# A nanobody against an Ideonella DUF779 protein

The surface this nanobody covers is a patch of loops and strands, flanked by short helices, on a DUF779 domain-containing protein from Ideonella. All three of the nanobody's binding loops, CDR1 to CDR3, reach it, as does some of its framework.

Target: MTDVPRVVATEAARALLARLRAKHGEILIYQSHGCCDGSTPMAFKPTELNLGKDDLRYGEIDGTPLWMGRTQVDYTIGTQLILDVGQGSLGTFSLEDGEGQHFKTTSRAWTDQEFAWLRANPLE

Starting nanobody: QVQLVETGGGLVQPGGSLRLSCTASGFISSFSVMTWYRQAPGKQRELVAVILGPGGVTNYTDSVRGRFTISRDNTKNMVYLQMNSLKPEDTAVYYCNVLFNESWGQGTQVTVSS

Predicted structure:
Amino acid sequence: MTDVPRVVATEAARALLARLRAKHGEILIYQSHGCCDGSTPMAFKPTELNLGKDDLRYGEIDGTPLWMGRTQVDYTIGTQLILDVGQGSLGTFSLEDGEGQHFKTTSRAWTDQEFAWLRANPLE
Amino acid sequence: QVQLVETGGGLVQPGGSLRLSCTASGFISSFSVMTWYRQAPGKQRELVAVILGPGGVTNYTDSVRGRFTISRDNTKNMVYLQMNSLKPEDTAVYYCNVLFNESWGQGTQVTVSS
Repeated sequence: MTDVPRVVATEAARALLARLRAKHGEILIYQSHGCCDGSTPMAFKPTELNLGKDDLRYGEIDGTPLWMGRTQVDYTIGTQLILDVGQGSLGTFSLEDGEGQHFKTTSRAWTDQEFAWLRANPLE
Repeated sequence: QVQLVETGGGLVQPGGSLRLSCTASGFISSFSVMTWYRQAPGKQRELVAVILGPGGVTNYTDSVRGRFTISRDNTKNMVYLQMNSLKPEDTAVYYCNVLFNESWGQGTQVTVSS
């Protein structure tokens, strides 16, 4: 009955998302990266972005969708993506930048049962 | 860390246009966040434009929205800033960078004066 979520979040990340929704209304997360080794999902209002056919809705957290570029999916789908929070602004236009925080991701391996479910329920 | 080189600045009259270019010395993923900043004399460096995602999702500071366009060419490892309808308040040294990179290039001077 319960789906296997491709993206989940820590309590800190859920709390930050709730604050952003309260302050800004409807938001989304776009999975982004820095140089070298850092991922940095970023929150925006939907009207701030020009999402198109090269972007995919990868999952959601408490009703907040997470998007990424279609070509990025193959690099992400092998593990569960875990949204977390780091301290400090990154100096970008993202909504969490105004809160003095930033998003980051970690990952965990699927269990065999989860992997079987995911194979039966592929992304579009 | 990546080395960035900015080019394309110059002296231009109000209402004019310039196109800035940014090259990187190392690999920059098409998934990377690339950003233009500017710094006027005596002021802190400020965010101008950002591009993210391989499809070119963009955002801008309000003072340049509609006048400036950031774009990237992932095959050439290049990022651009097309600046139209330039104003004297756009006068600054312009820098590009990639998120999490701590090294800065020399920048490129843009001067808008009548």

Every structure and outcome here is computed, and none has been measured. Numbering runs sequentially along each chain, without an antibody scheme. Each variant alters the incumbent, the best design so far, and is compared with it. Changed residues always belong to the binder.

## The flanks of CDR3 and CDR2

Q: Asn101 in CDR3 grazes target Cys35. Is aspartate in its place affinity-enhancing, affinity-reducing or neutral?

A: Strongly affinity-reducing, by prediction, with no reliable binding pose. So light a contact doesn't explain it, though the new charge may be unwelcome.

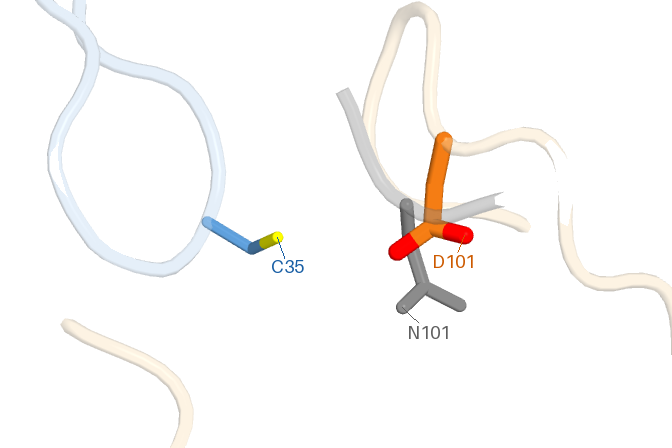
Aspartate in place of Asn101, laid onto the earlier pose near target Cys35, with the old side chain gray, the new one orange and target residues blue. Throughout, dashed lines are the polar contacts of just the one model drawn; only those that persist from model to model count as bonds in the text.

Q: Val57 in CDR2 rests against target Tyr30 and Leu49. Would glutamine in its place hurt binding?

A: Yes, it's predicted to hurt, and the pose becomes uncertain. A long polar side chain probably suits these greasy neighbours poorly.

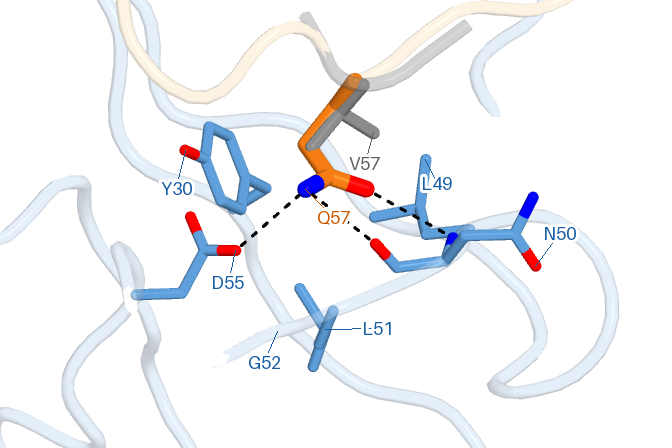
Glutamine in place of Val57, near target Tyr30 and Leu49.

## Around the target's His33 loop

Q: Phe31 in CDR1 shares a backbone hydrogen bond with target His33 and leans on His33, Thr71, Gln72 and Tyr75. Does asparagine in its place gain or lose affinity?

A: Neither; predicted affinity is about conserved. The backbone bond survives, while the packing goes, as does binder Thr58's bond to target Asn50. The ring seems dispensable.

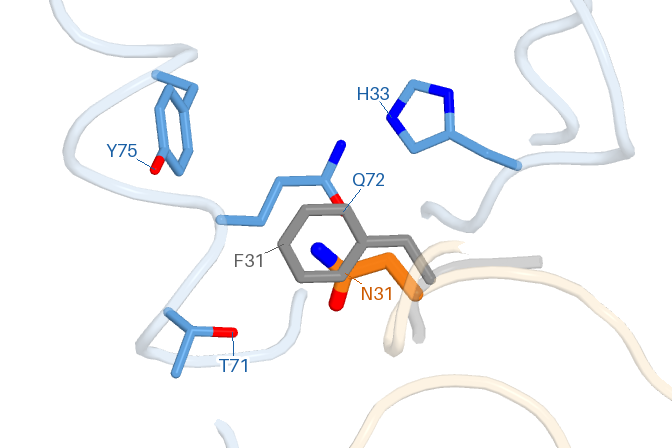
Asparagine in place of Phe31, near target His33, Thr71, Gln72 and Tyr75.

Q: Val33 touches target Met42 and pairs backbones with His33, while Gly56 in CDR2 skims target Asn50. With threonine in place of Val33 and serine in place of Gly56, would binding remain the same?

A: No, it is predicted to increase, and this becomes the incumbent. Thr33 keeps the pairing and adds hydrogen bonds to target Ser32, Thr40 and the His33 backbone. Ser56 lies against target Tyr30, bonds to Asp55 and pairs backbones with Asn50. Either new hydroxyl could be responsible.

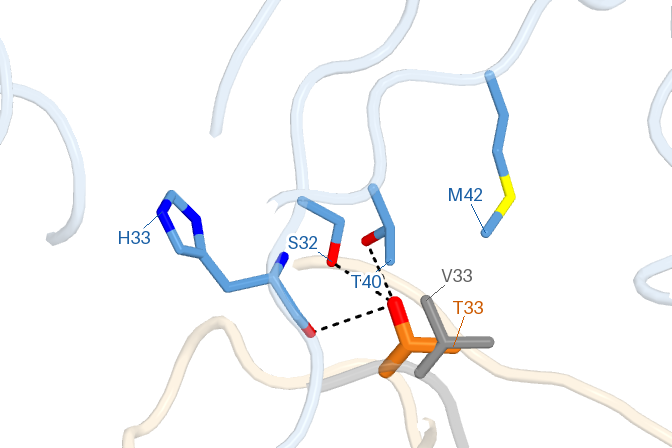
Threonine in place of Val33, near target Ser32, His33, Thr40 and Met42.

Q: Thr33 bonds to target Ser32, His33 and Thr40, and Gly53 in CDR2 brushes target Tyr30 and Ser32. How does tyrosine in place of both change binding?

A: It severely erodes predicted binding, leaving no trustworthy pose. Crowding by either ring is plausible.

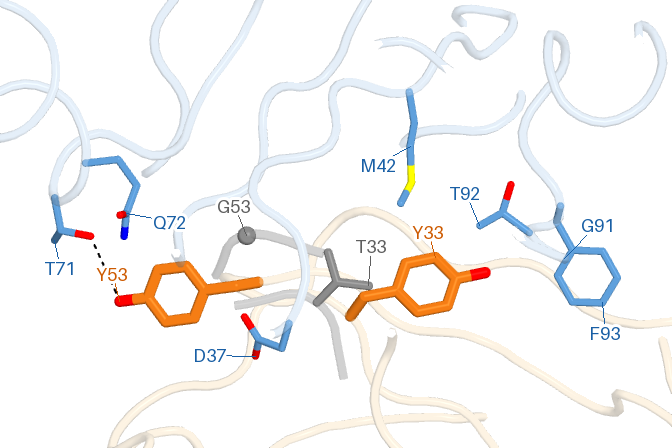
Tyrosines in place of Thr33 and Gly53, with target Met42, Thr71, Gln72 and Phe93.

Q: Phe31 now makes a backbone bond to target Ser32 and still leans on His33, Thr71, Gln72 and Tyr75. How would you categorise aspartate in its place?

A: Affinity-enhancing in the model, so Asp31 is carried forward. It hydrogen-bonds to target Thr71 and Tyr75, touches Gln72, and holds Ser32 and His33 through its backbone. Since asparagine gained nothing earlier, the carboxylate may be the better partner for those hydroxyls.

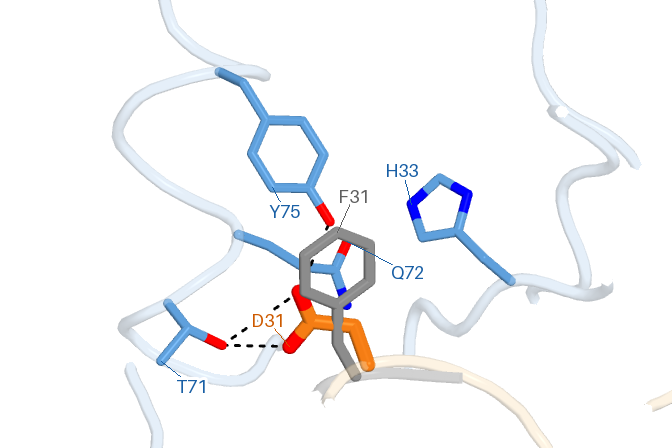
Aspartate in place of Phe31, near target His33, Thr71, Gln72 and Tyr75.

Q: Ser29 in CDR1 has no lasting contact with the target. Would asparagine in its place hurt?

A: Yes, predicted binding weakens. Asn29 bonds to target Gln72, but binder Asp31 loses its bonds to His33 and Tyr75, apparently a poor trade.

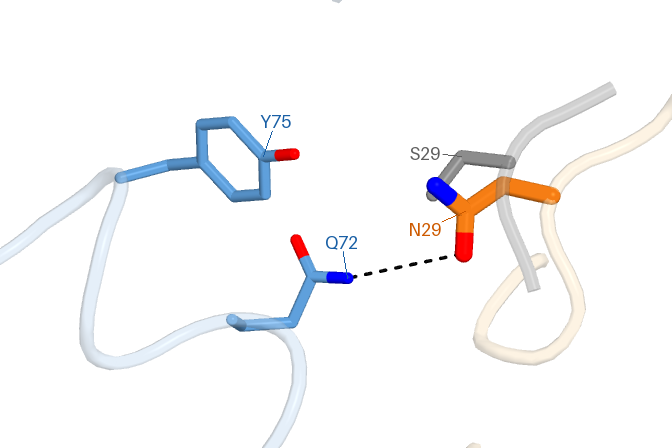
Asparagine in place of Ser29, near target Gln72 and Tyr75.

## CDR3 and the loops beside it

Q: Phe100 in CDR3 sits against target Gly34, Gly38, Thr40 and Leu90. Does proline in its place gain or lose affinity?

A: It loses a great deal of predicted affinity. Proline reaches only Gly38, and binder Asp31 lets go of target His33, Thr71 and Tyr75. The aromatic ring probably helps seat the whole nanobody.

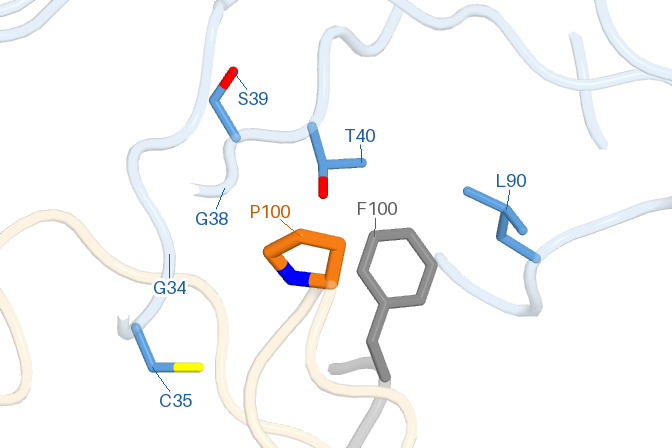
Proline in place of Phe100, near target Gly34, Gly38, Thr40 and Leu90.

Q: Gly53 only brushes target Tyr30 and Ser32. If alanine in its place were the only difference, would binding remain the same?

A: No, it is expected to fall sharply. Alanine's own contacts are just as faint, but binder Asp31 loses its bonds to target Thr71 and Tyr75, and binder Ser56 a bond to Tyr30. The loop may need glycine's small size or backbone freedom.

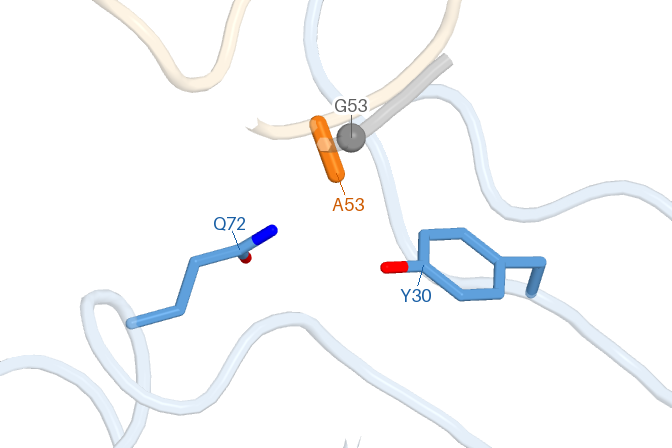
Alanine in place of Gly53, near target Tyr30 and Gln72.

Q: Thr33 hydrogen-bonds to target Ser32 and Thr40. What does valine in its place do to binding, with Ser56 retained?

A: It erodes predicted binding. Valine keeps the backbone pairing with target His33 and touches Met42, but the Ser32 and Thr40 bonds vanish, and binder Asp31 loses bonds too. The two side chains are nearly the same shape, which suggests that the hydroxyl itself matters.

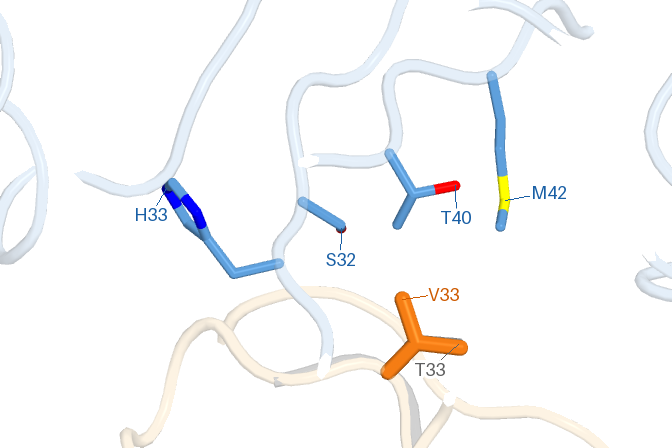
Valine in place of Thr33, near target Ser32, His33, Thr40 and Met42.

Q: Leu99 in CDR3 pairs backbones with target Cys35 and nestles against Thr40 and Thr92. Is tyrosine in its place enhancing, reducing or neutral?

A: Affinity-reducing, as modelled. Tyrosine keeps those contacts, adds target Met42 and bonds to the Gly91 backbone, yet binder Asp31 loses its bond to Tyr75. The extra bulk may nudge the binder out of position.

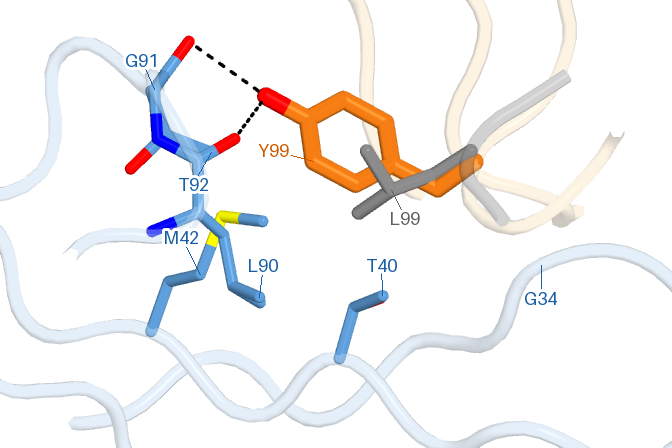
Tyrosine in place of Leu99, near target Thr40, Met42, Gly91 and Thr92.

Q: Phe100 still sits against target Gly34, Gly38, Thr40 and Leu90. Would tyrosine in its place hurt?

A: No, it should help, according to the prediction, and Tyr100 joins the incumbent. The ring stays against Gly38, Thr40 and Leu90 and gains a hydrogen bond to the backbone of target Ser39, the likely source of the benefit.

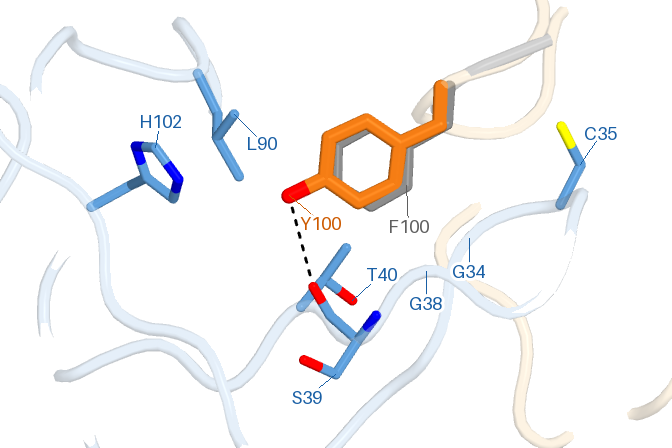
Tyrosine in place of Phe100, near target Gly38, Ser39, Thr40 and Leu90.

Q: Asp31 bonds to target Ser32, His33 and Thr71, and Tyr100 to the Ser39 backbone. With serine in place of Asp31 and phenylalanine in place of Tyr100, is affinity gained or lost?

A: Much is lost, by prediction. Ser31 drops the His33 and Thr71 bonds, and Phe100 keeps its packing but cannot bond to Ser39. Both losses may contribute.

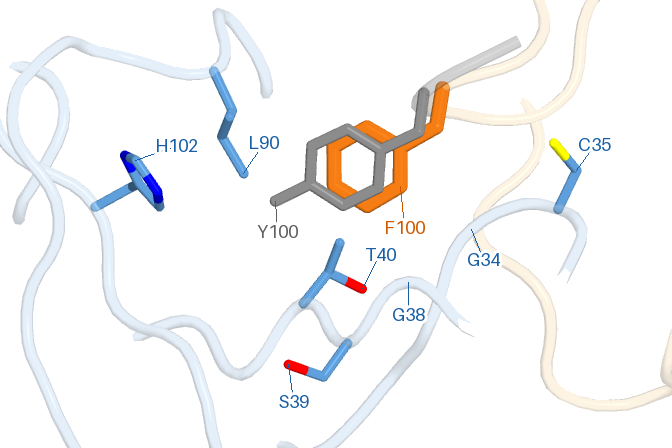
Phenylalanine in place of Tyr100, near target Gly38, Ser39, Thr40 and Leu90.

Q: Gly53 skims target Tyr30 and Ser32, while Tyr100 lies against Gly38, Thr40 and Leu90. With glutamate in place of Gly53 and tryptophan in place of Tyr100, would binding remain the same?

A: No, predicted binding drops steeply, and no convincing pose emerges. Even alanine is costly at position 53, so this says little about tryptophan alone.

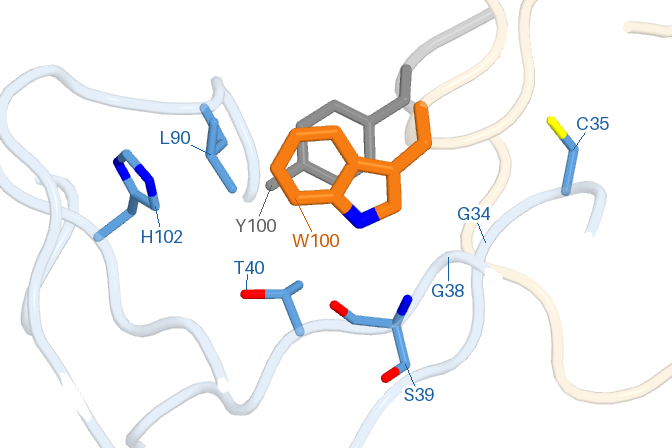
Tryptophan in place of Tyr100, near target Gly38, Ser39, Thr40 and Leu90.

## The target's strands and adjoining loops

Q: Asn59 in CDR2 hydrogen-bonds to target Glu48 and touches Phe93. How does methionine in its place change binding?

A: It badly erodes modelled binding. Methionine contacts target Phe44, Glu48 and Phe93 but forms no hydrogen bond, and binder Ser56 comes away from Tyr30. Added grease seems a poor substitute for a polar partner to Glu48.

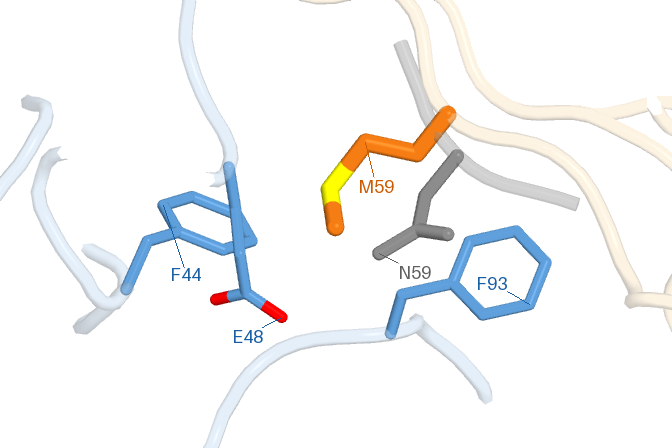
Methionine in place of Asn59, near target Phe44, Glu48 and Phe93.

Q: Leu52 in CDR2 fits among target Tyr30, Ser32, Met42 and Phe44. How would you categorise tryptophan in its place?

A: Strongly affinity-reducing in the prediction, with no dependable pose. The space is probably too small for an indole ring.

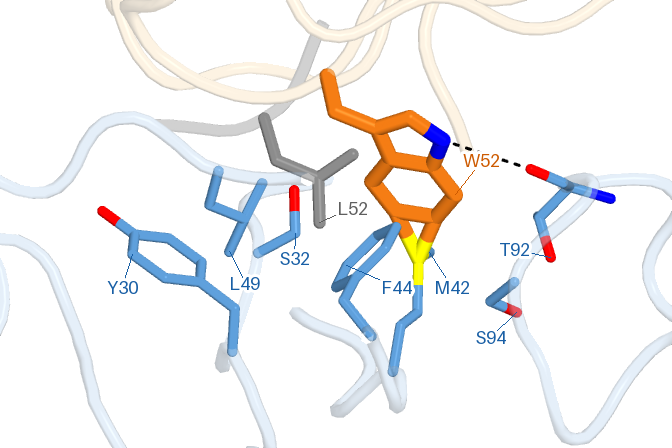
Tryptophan in place of Leu52, near target Tyr30, Ser32, Met42 and Phe44.

Q: The binder's Ser32, in CDR1, only grazes the target's Ser32 and His33. Would asparagine in its place hurt?

A: No, it's predicted to help, and Asn32 enters the incumbent. It hydrogen-bonds to the backbone of target Gly34, which serine may be too short to reach.

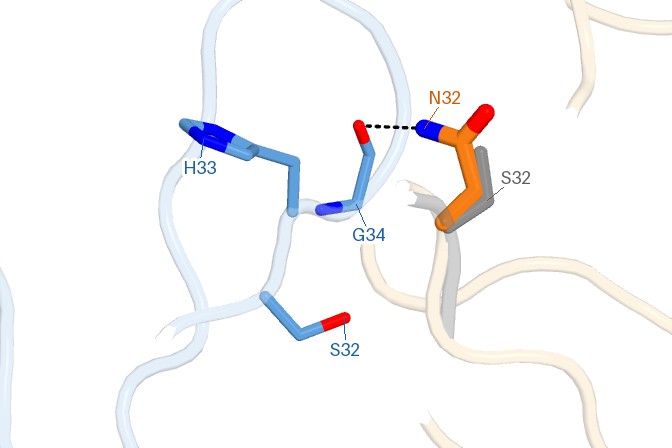
Asparagine in place of binder Ser32, near target Ser32, His33 and Gly34.

Q: Pro54 in CDR2 lightly touches target Tyr30, Asp54 and Asp55. Does lysine in its place gain or lose affinity?

A: Neither; computed affinity hardly moves, and proline stays. Lysine forms a salt bridge with target Asp54, but such pairs often earn little when water competes for them.

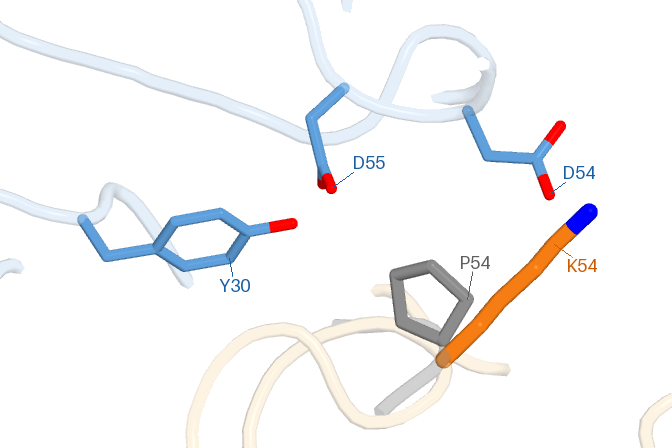
Lysine in place of Pro54, near target Tyr30, Asp54 and Asp55.

Q: Thr33 bonds to target Ser32 and Thr40, and Tyr100 to the Ser39 backbone. With isoleucine in place of Thr33 and phenylalanine in place of Tyr100, would binding remain the same?

A: No, a large decrease is predicted. Ile33 presses against target Ser32, His33, Thr40 and Met42, and Phe100 packs as it did before. The bonds made by both hydroxyls are gone, as is binder Asn59's bond to target Glu48. Packing evidently fails to compensate, though the blame cannot be divided.

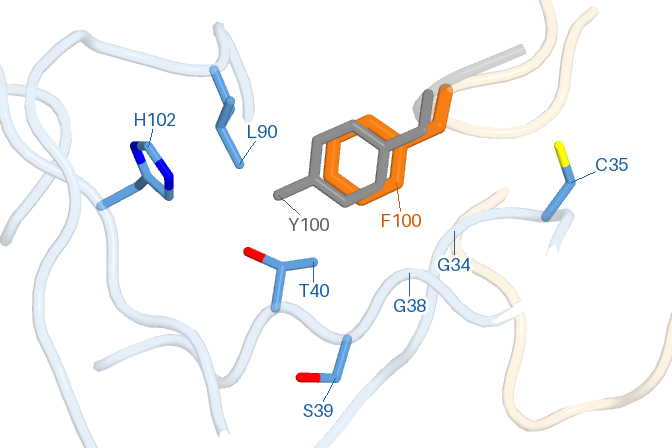
Phenylalanine in place of Tyr100, with target Gly34, Gly38, Ser39, Thr40 and Leu90.

## The whole interface

The best design carries Asp31, Asn32, Thr33, Ser56 and Tyr100. Its modelled interface is confident, and it is predicted to bind far better than the starting nanobody.

Final nanobody: QVQLVETGGGLVQPGGSLRLSCTASGFISSDNTMTWYRQAPGKQRELVAVILGPGSVTNYTDSVRGRFTISRDNTKNMVYLQMNSLKPEDTAVYYCNVLYNESWGQGTQVTVSS

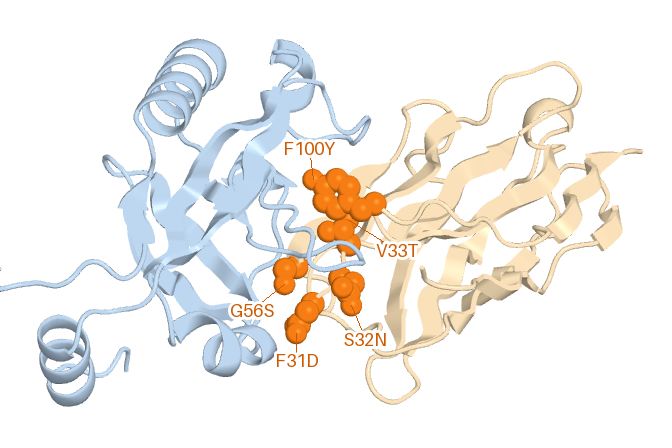
The final complex, with the target pale blue, the binder pale orange and the side chains that differ from the start as orange spheres.

The predictions favor a short, polar run in CDR1: aspartate at 31 for target Thr71 and Tyr75, asparagine at 32 for the Gly34 backbone, and threonine at 33 for Ser32 and Thr40. In CDR3 they favor leucine at 99 and tyrosine at 100, whose ring packs while its hydroxyl can reach the target's Ser39 backbone.

In CDR2, they favor modest hydrophobic side chains at 52 and 57 against target Tyr30 and Phe44, glycine at 53, and asparagine at 59 for Glu48. Ser56 fits well but is never tested alone. Neither are binder Leu47, Val50 and Thr61, which cover target Phe93 and go unchanged.

The things to avoid are extra bulk at 52, 53 or 99, proline at 100, aspartate at 101, and greasy replacements for the polar residues at 33 and 59. A new contact, as with asparagine at 29, tends not to pay in these predictions when it costs the hydrogen bonds around Asp31.